Biochemist: What are the two sequences?

The target, an Arc family DNA-binding protein from Alphaproteobacteria: MTNDDLVQFKLLLPAALKLRVEAEANANRRSLSKEIVAVLEEKFPEPFTDDRLAALALEAAVALTKMANDTTRDQDERDIAVITLEKLRDDIRSGRTPAAAMRAYIESIQMKTSPQG

The starting antibody Fv, numbered sequentially along each chain: VH: EVQLQESGPSLVKPSQTLSLTCSVTGDSITRRKLSWIRKFPGNKLEYMGYISHNGEAYYHPSLKSRISITRDTSKNQHYLQLSSVTTEDTATYYCANFLGPYWGEGTLVTVSA VL: DIVLTQSPATLSVTPGDSVSLSCRASQSVGFLLHWYQQKSHESPRLLIKYADNLASGIPSRFSGSGSGTDFTLSINSVETEDFGMYFCQQLFSPNRTFGGGTKLEIK

In silico complex, binder last:
Amino acid sequence: MTNDDLVQFKLLLPAALKLRVEAEANANRRSLSKEIVAVLEEKFPEPFTDDRLAALALEAAVALTKMANDTTRDQDERDIAVITLEKLRDDIRSGRTPAAAMRAYIESIQMKTSPQG
Amino acid sequence: EVQLQESGPSLVKPSQTLSLTCSVTGDSITRRKLSWIRKFPGNKLEYMGYISHNGEAYYHPSLKSRISITRDTSKNQHYLQLSSVTTEDTATYYCANFLGPYWGEGTLVTVSA
Amino acid sequence: DIVLTQSPATLSVTPGDSVSLSCRASQSVGFLLHWYQQKSHESPRLLIKYADNLASGIPSRFSGSGSGTDFTLSINSVETEDFGMYFCQQLFSPNRTFGGGTKLEIK
């Protein structure tokens, strides 16, 4: 969101809540308004645009290529990176949103950091 | 070509520990994860757990109190131990690589008094 | 655990028929789903990996489709060697699970 898109509205907060939000805003070194906006953005994240999806797909492809070529990883991790790249490519070639490949990329990162394995 | 082969006793008494070996040829066990899976009478498959390339193991929560998966890298072998067995543990036991396609032939273990 | 529900439980067909087997997951597994065939007294044989990739050495009459929660294994023109059990397996969660299986039998 840019400054050109900002709108104003009146918001009434319970006094105790305002104090808690102000304390968190000060800890984060930002204004009360910016703190409230940050909390709202966490709750209502901006949907993905086509340009943002393309940028994320490129970033994922670069990361997956590095994983696939990283000889310090076990072969299962490298194989998952390769198949995820193939699924991403297939989605792009078919004109589909690369949601499945992006989910698999996120899951492969989570699998690596799983406390059980 | 990768080959997996299970070995161990075919008969185990209740309350004892079931111990199986998976012998791996054609690849190093330090390169990939290996799974243990069992098939009950009636064709139900159950995933028991896996051991990672670095020796860390993951166990299905229902078995966690009585299962151990270990390895010996010098012998290129994996081991399954399941303690306190009952007749409900009667099954065909398989080792398999984590993502497929390689499975051992399986070994039937009967738990009987 | 993620429950995989296979349907039908049994499918009776004549060689030459084309068939579809269903696997439905209780939550999304992305493309992380394998299909296995298991004949009596044999180890499971990987047919389809990652929802739609034909495994090495598997005849092209087998194919897979789907993503997320709904998956299909298709066999175009069933051959006598195809009769047996078929299982799906999800690889999304460390608590891997299998479906209950579909028995493909001769009519």

Where do they meet?

Structural biologist: Every structure and binding outcome here is computed, not measured. Heavy-chain R31, R32, K33 and H53 face the target's largely acidic stretch from D74 to D79. The light chain covers target I80, I83, T84 and K87 along the adjoining helix, and both chains reach toward the target's C-terminal end.

Biochemist: The first step combines heavy-chain R31->Y and H53->Y with light-chain Y50->S and F92->N. Should these go into affinity maturation?

Structural biologist: R31 and H53 hydrogen-bond to target Q75 and D74, Y50 contacts I80, I83 and K87, and F92 rests on E107. No, predicted binding falls sharply, and no reliable pose emerges. With four contacts altered together, I can't single one out.

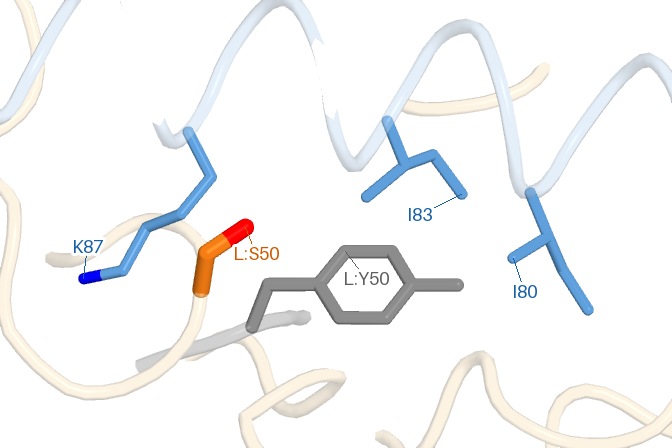
Light-chain Y50->S near target I80, I83 and K87, with the old side chain gray, the new one orange and target residues blue. In every panel, a dashed line is a polar contact in that particular model; some don't hold up in repeat predictions, and the text doesn't count them.

Biochemist: Heavy-chain S52 has no steady contact. How does S52->Y affect recognition?

Structural biologist: Predicted recognition looks essentially the same, so we keep serine. The pose shifts, and the tyrosine only grazes target D74, K112, S114 and P115, probably burying too little surface to matter.

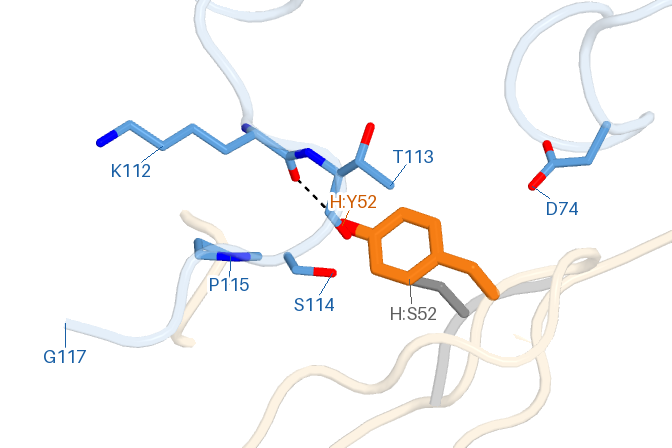
Heavy-chain S52->Y near target D74 and K112 to P115.

Biochemist: Heavy-chain R32 lies against target Q75 and D76 and forms salt bridges with D76 and D79. Is binding diminished by R32->K?

Structural biologist: Yes, greatly in the prediction, which finds no dependable pose. Lysine keeps the charge, so I infer that arginine's reach and broad guanidinium group are needed to engage both aspartates.

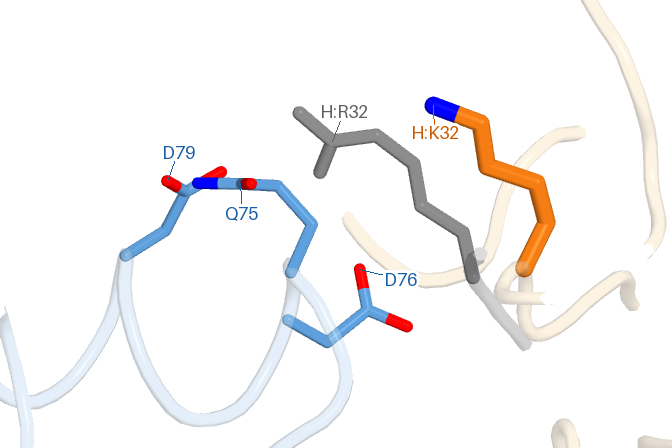
Heavy-chain R32->K laid onto the earlier pose, with target Q75, D76 and D79.

Biochemist: Light-chain L32 just brushes target I80. Does L32->M loosen the hold?

Structural biologist: No, the modelled hold becomes firmer, making this the current lead. Methionine also only brushes I80, while light-chain Y50 loses its packing there, so the contacts don't explain the gain.

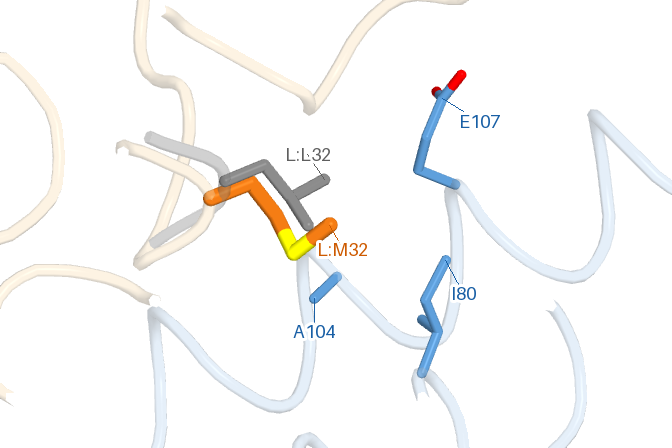
Light-chain L32->M with target I80, A104 and E107.

Biochemist: Do heavy-chain K33->N, E56->W and Y58->N with light-chain M32->W give the target a stronger partner?

Structural biologist: K33 pairs with target D74 and E77 and has a backbone hydrogen bond with D76. Y58 lies on Q116, M32 grazes I80, and E56 has no steady contact. No, the predicted partner is far weaker, with no convincing pose. Removing a positive charge from the acidic patch is a plausible cause, though not isolated.

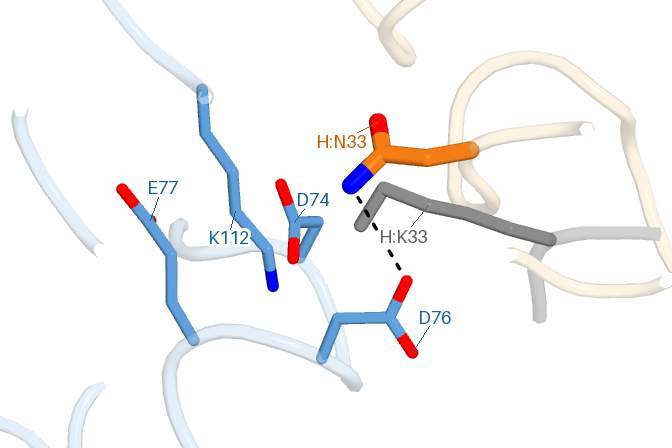
Heavy-chain K33->N with target D74, D76, E77 and K112.

Biochemist: Light-chain Y50 contacts target I83 and K87, and light-chain D52 forms a salt bridge with K87. Is complex formation favoured by Y50->W with D52->E?

Structural biologist: It is predicted to be unaffected, so the lead stays. Tryptophan covers I80 and I83 and keeps the backbone hydrogen bond with K87, while glutamate hardly reaches K87. Extra packing may offset the lost salt bridge, or neither may matter much.

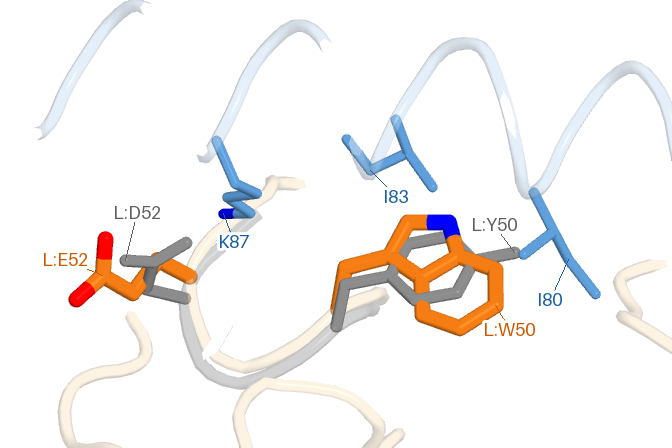
Light-chain Y50->W and D52->E with target I80, I83 and K87.

Biochemist: Light-chain F92 rests on target E107. Is F92->Y worth taking forward?

Structural biologist: It is optional, since predicted binding hardly changes, and we leave it out. The pose shifts and the ring settles on target S108 and M111, apparently trading one contact for a comparable one.

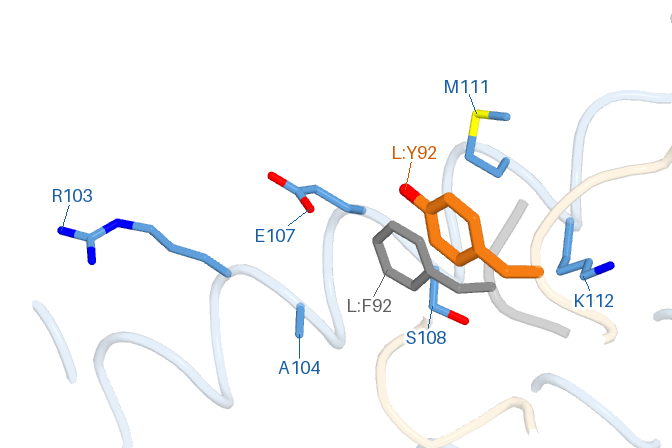
Light-chain F92->Y near target E107, S108 and M111.

Biochemist: What do heavy-chain K33->A, E56->Y, Y59->E and L99->T do to recognition?

Structural biologist: K33 binds the acidic patch, L99 sits against target D76 and I80, and the other two have no steady contact. Predicted recognition suffers badly, leaving no trustworthy pose. Losing K33 is again suspect, but so is shrinking a hydrophobic contact to threonine.

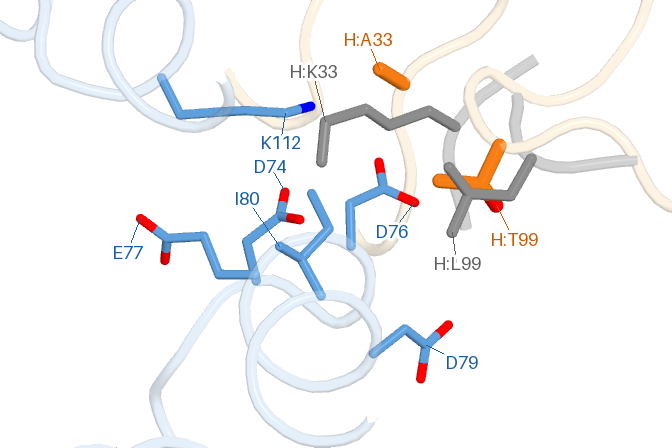
Heavy-chain K33->A and L99->T near target D74, D76, E77 and I80.

Biochemist: Light-chain M32 grazes target I80, and light-chain N53 hydrogen-bonds to K87. Is binding diminished by M32->I with N53->W?

Structural biologist: Yes, it is predicted to be much diminished. Isoleucine contacts target S108 and M111, and tryptophan lies across I83, E86 and K87. That packing may not repay the lost hydrogen bond, or branched isoleucine may suit position 32 poorly.

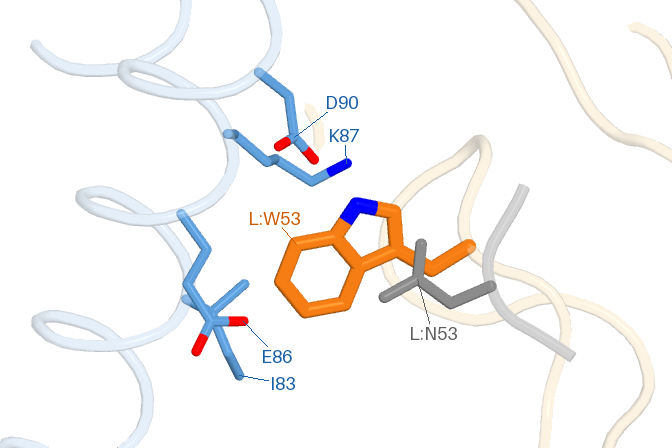
Light-chain N53->W with target I83, E86, K87 and D90.

Biochemist: Does heavy-chain Y50->T with light-chain F31->V, Y50->L and S93->D reduce the hold?

Structural biologist: Light-chain F31 covers target T84 and K87, light-chain Y50 meets I83 and K87, and the others have no steady contact. Yes, the modelled hold is greatly reduced. The pose shifts, valine moves to target Y105 and S108, and leucine lies on I80 and I83. Heavy-chain H53 and light-chain N53 lose their hydrogen bonds to D74 and K87. The two light-chain rings may help seat the helix.

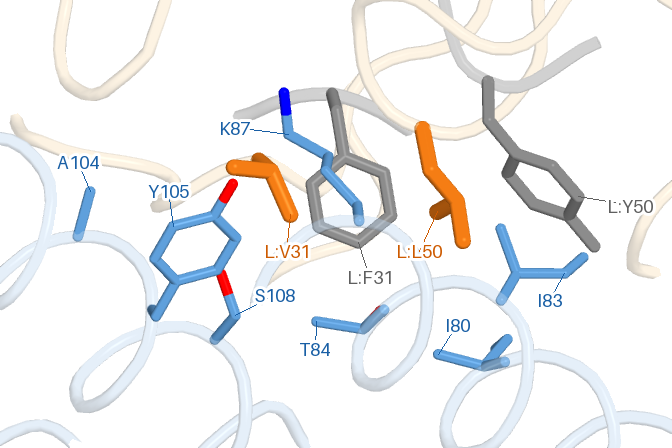
Light-chain F31->V and Y50->L near target I80, I83, K87, Y105 and S108.

Biochemist: Do heavy-chain Y50->W and Y58->L with light-chain G30->K and D52->G make a stronger partner?

Structural biologist: Of these, only Y58 and D52 have steady contacts, with target Q116 and K87. No, the predicted partner is equivalent, and the lead stands. Tryptophan reaches target S114 and P115, leucine P115 and Q116, and lysine A104. Glycine gives up the salt bridge, again suggesting it is dispensable.

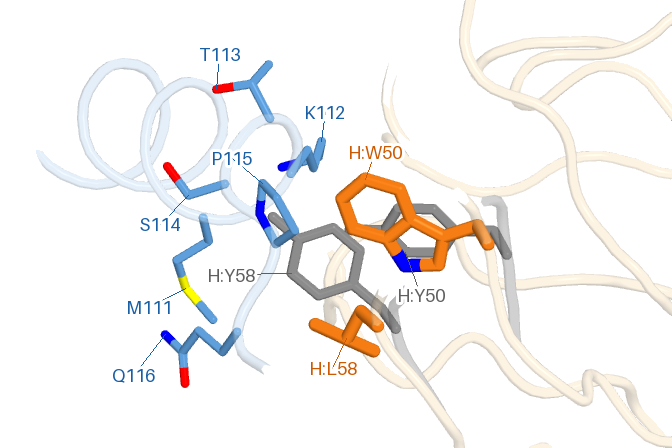
Heavy-chain Y50->W and Y58->L near target S114, P115 and Q116.

Biochemist: Is the complex favoured by heavy-chain Y59->N, at a position without steady contact, plus light-chain D52->W, which replaces that partner of target K87?

Structural biologist: It is disfavoured in the prediction. Tryptophan and light-chain Y50 both press against K87, while asparagine finds no partner. Since glycine was tolerated at 52, I suspect the added bulk or an indirect effect of losing Y59 more than the missing charge.

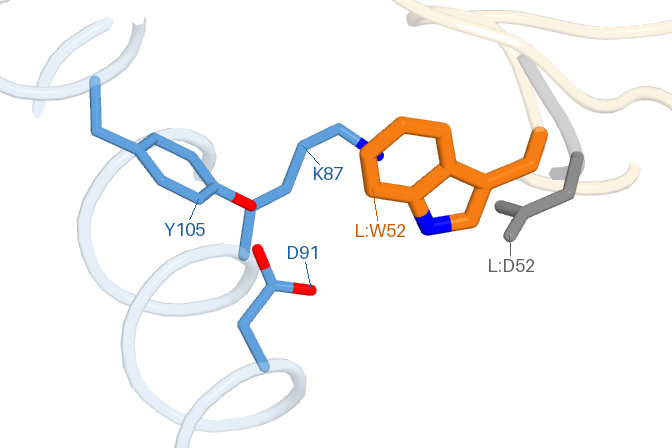
Light-chain D52->W with target K87, D91 and Y105.

Biochemist: Heavy-chain Y58 lies on target Q116. Should Y58->P enter affinity maturation?

Structural biologist: It is optional, as computed binding seems unaffected, and tyrosine stays. Proline makes no steady contact, which suggests that touching Q116 contributes little.

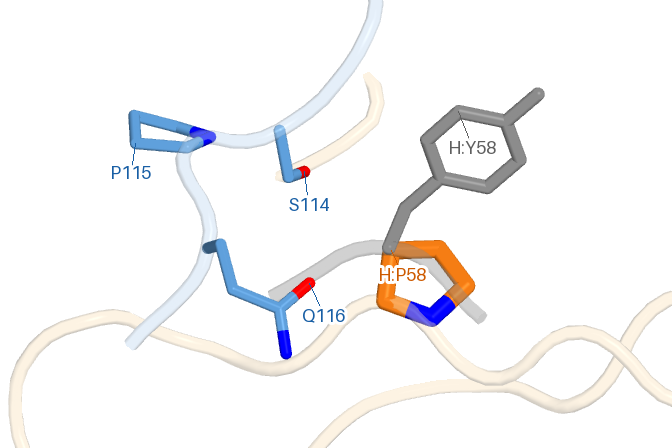
Heavy-chain Y58->P with target S114, P115 and Q116.

Biochemist: Heavy-chain R32 bridges target D76 and D79, and light-chain F92 rests on E107. How does recognition respond to R32->Y with F92->Y?

Structural biologist: Predicted recognition suffers. Y92 adds a hydrogen bond to E107, but Y32 only lies against target Q75, with both salt bridges gone. F92->Y alone was neutral, so losing the arginine is the likely cause.

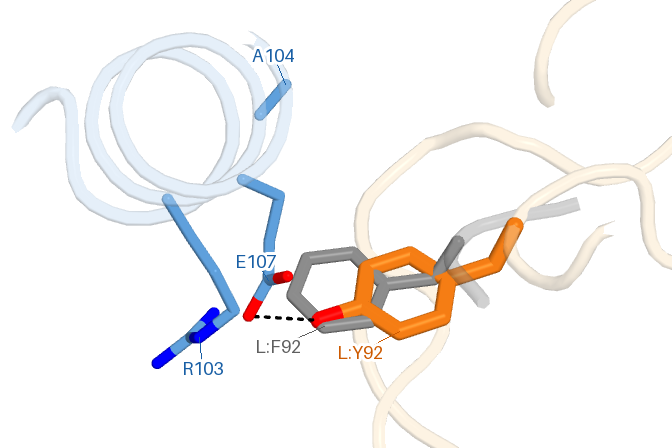
Light-chain F92->Y with target R103, A104 and E107.

Biochemist: Neither heavy-chain L34 nor light-chain G30 has a steady contact. Is binding diminished by L34->W with G30->T?

Structural biologist: No, it is predicted to be enhanced, and this becomes the current lead. Threonine nestles against target A100, R103 and A104. Light-chain Y50 regains I80, though heavy-chain K33 loses its salt bridge with E77. Threonine's added surface may help, but tryptophan, which has no steady target contact, could act by reshaping its loop.

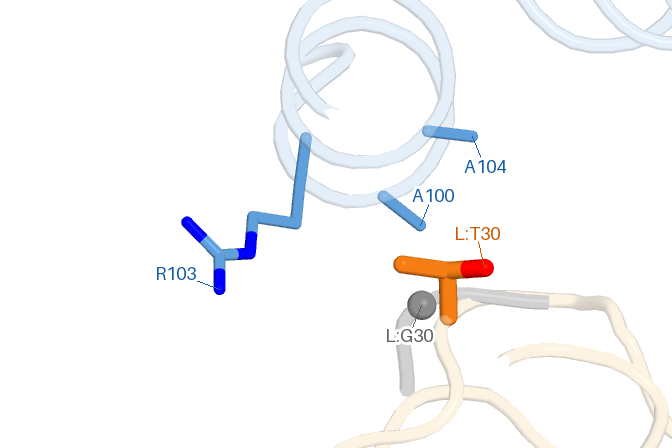
Light-chain G30->T with target A100, R103 and A104.

Biochemist: Do heavy-chain R32->S and E56->D with light-chain F31->Q and F92->P weaken the hold?

Structural biologist: R32 bridges the two aspartates, E56 skims target Q116 and G117, and F92 meets E107. F31 now spans I83, T84, K87, A100, A101 and A104. Yes, the predicted hold is far weaker, with no credible pose. Losing either R32's salt bridges or F31's broad packing could account for that.

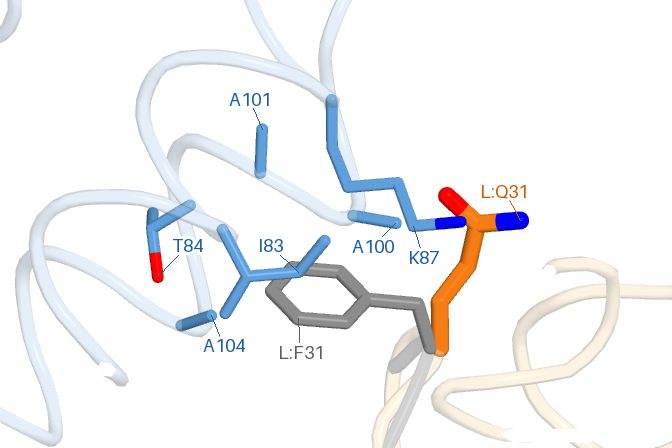
Light-chain F31->Q laid onto the earlier pose, near target I83, T84, K87 and A104.

Biochemist: Does heavy-chain P101->L with light-chain S28->G, D52->N and P94->K give a stronger partner than the current lead?

Structural biologist: D52 pairs with target K87, P94 touches M111, and the other two lack steady contacts. Yes, the predicted partner is stronger, and all four mutations are kept. The pose shifts, and light-chain G28 and S26 form backbone-to-backbone hydrogen bonds with target M111 and T113. N52 hydrogen-bonds to K87, and heavy-chain K33 gains a salt bridge with D76. Light-chain T30 moves from R103 and A104 to Y105, while L101 and K94 make no steady contact. Glycine's flexibility may permit the backbone pairing, but no mutation is isolated.

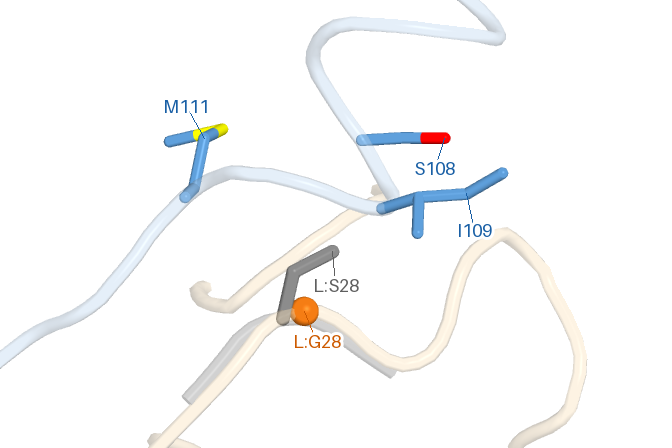
Light-chain S28->G, with the old binder laid onto the new pose, near target S108, I109 and M111.

Biochemist: Which design comes out best overall?

Structural biologist: That last one, with a confidently modelled interface and far better predicted binding than the start. It carries heavy-chain L34->W and P101->L, and light-chain S28->G, G30->T, L32->M, D52->N and P94->K.

Its sequence: VH: EVQLQESGPSLVKPSQTLSLTCSVTGDSITRRKWSWIRKFPGNKLEYMGYISHNGEAYYHPSLKSRISITRDTSKNQHYLQLSSVTTEDTATYYCANFLGLYWGEGTLVTVSA VL: DIVLTQSPATLSVTPGDSVSLSCRASQGVTFMLHWYQQKSHESPRLLIKYANNLASGIPSRFSGSGSGTDFTLSINSVETEDFGMYFCQQLFSKNRTFGGGTKLEIK

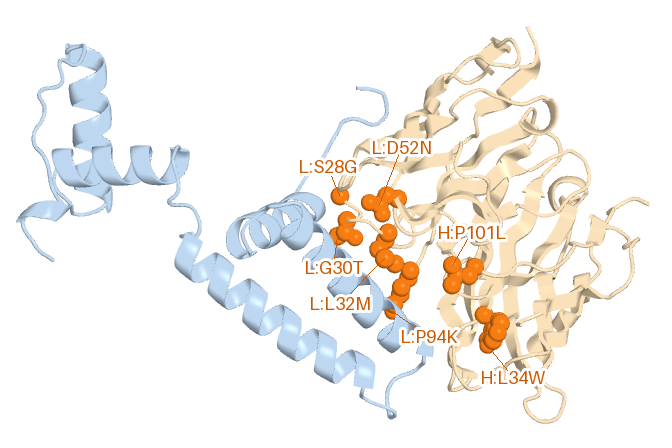
The final complex, with the target pale blue, the binder pale orange and side chains that differ from the start as orange spheres.

Biochemist: So what does this target want from a binder?

Structural biologist: The predictions favour positive charge against target D74, D76 and D79. The clearest case is arginine at heavy-chain 32, where even lysine fails. Heavy-chain K33 and H53 support it, with L99 reaching I80, although these were only changed in combinations.

Along target I80, I83 and T84, the predictions favour methionine at light-chain 32 and aromatic rings at light-chain 31 and 50. Target K87 is served by small hydrogen-bonding side chains at light-chain 52 and 53, with no apparent need for a salt bridge. Light-chain G28 and T30 suit close backbone pairing along target S108 to T113.

The predictions argue against stripping the heavy-chain positive charges, shrinking those light-chain rings or crowding K87 with tryptophan at light-chain 52 or 53. Extra side-chain contact with target S114 to Q116 seems to bring little.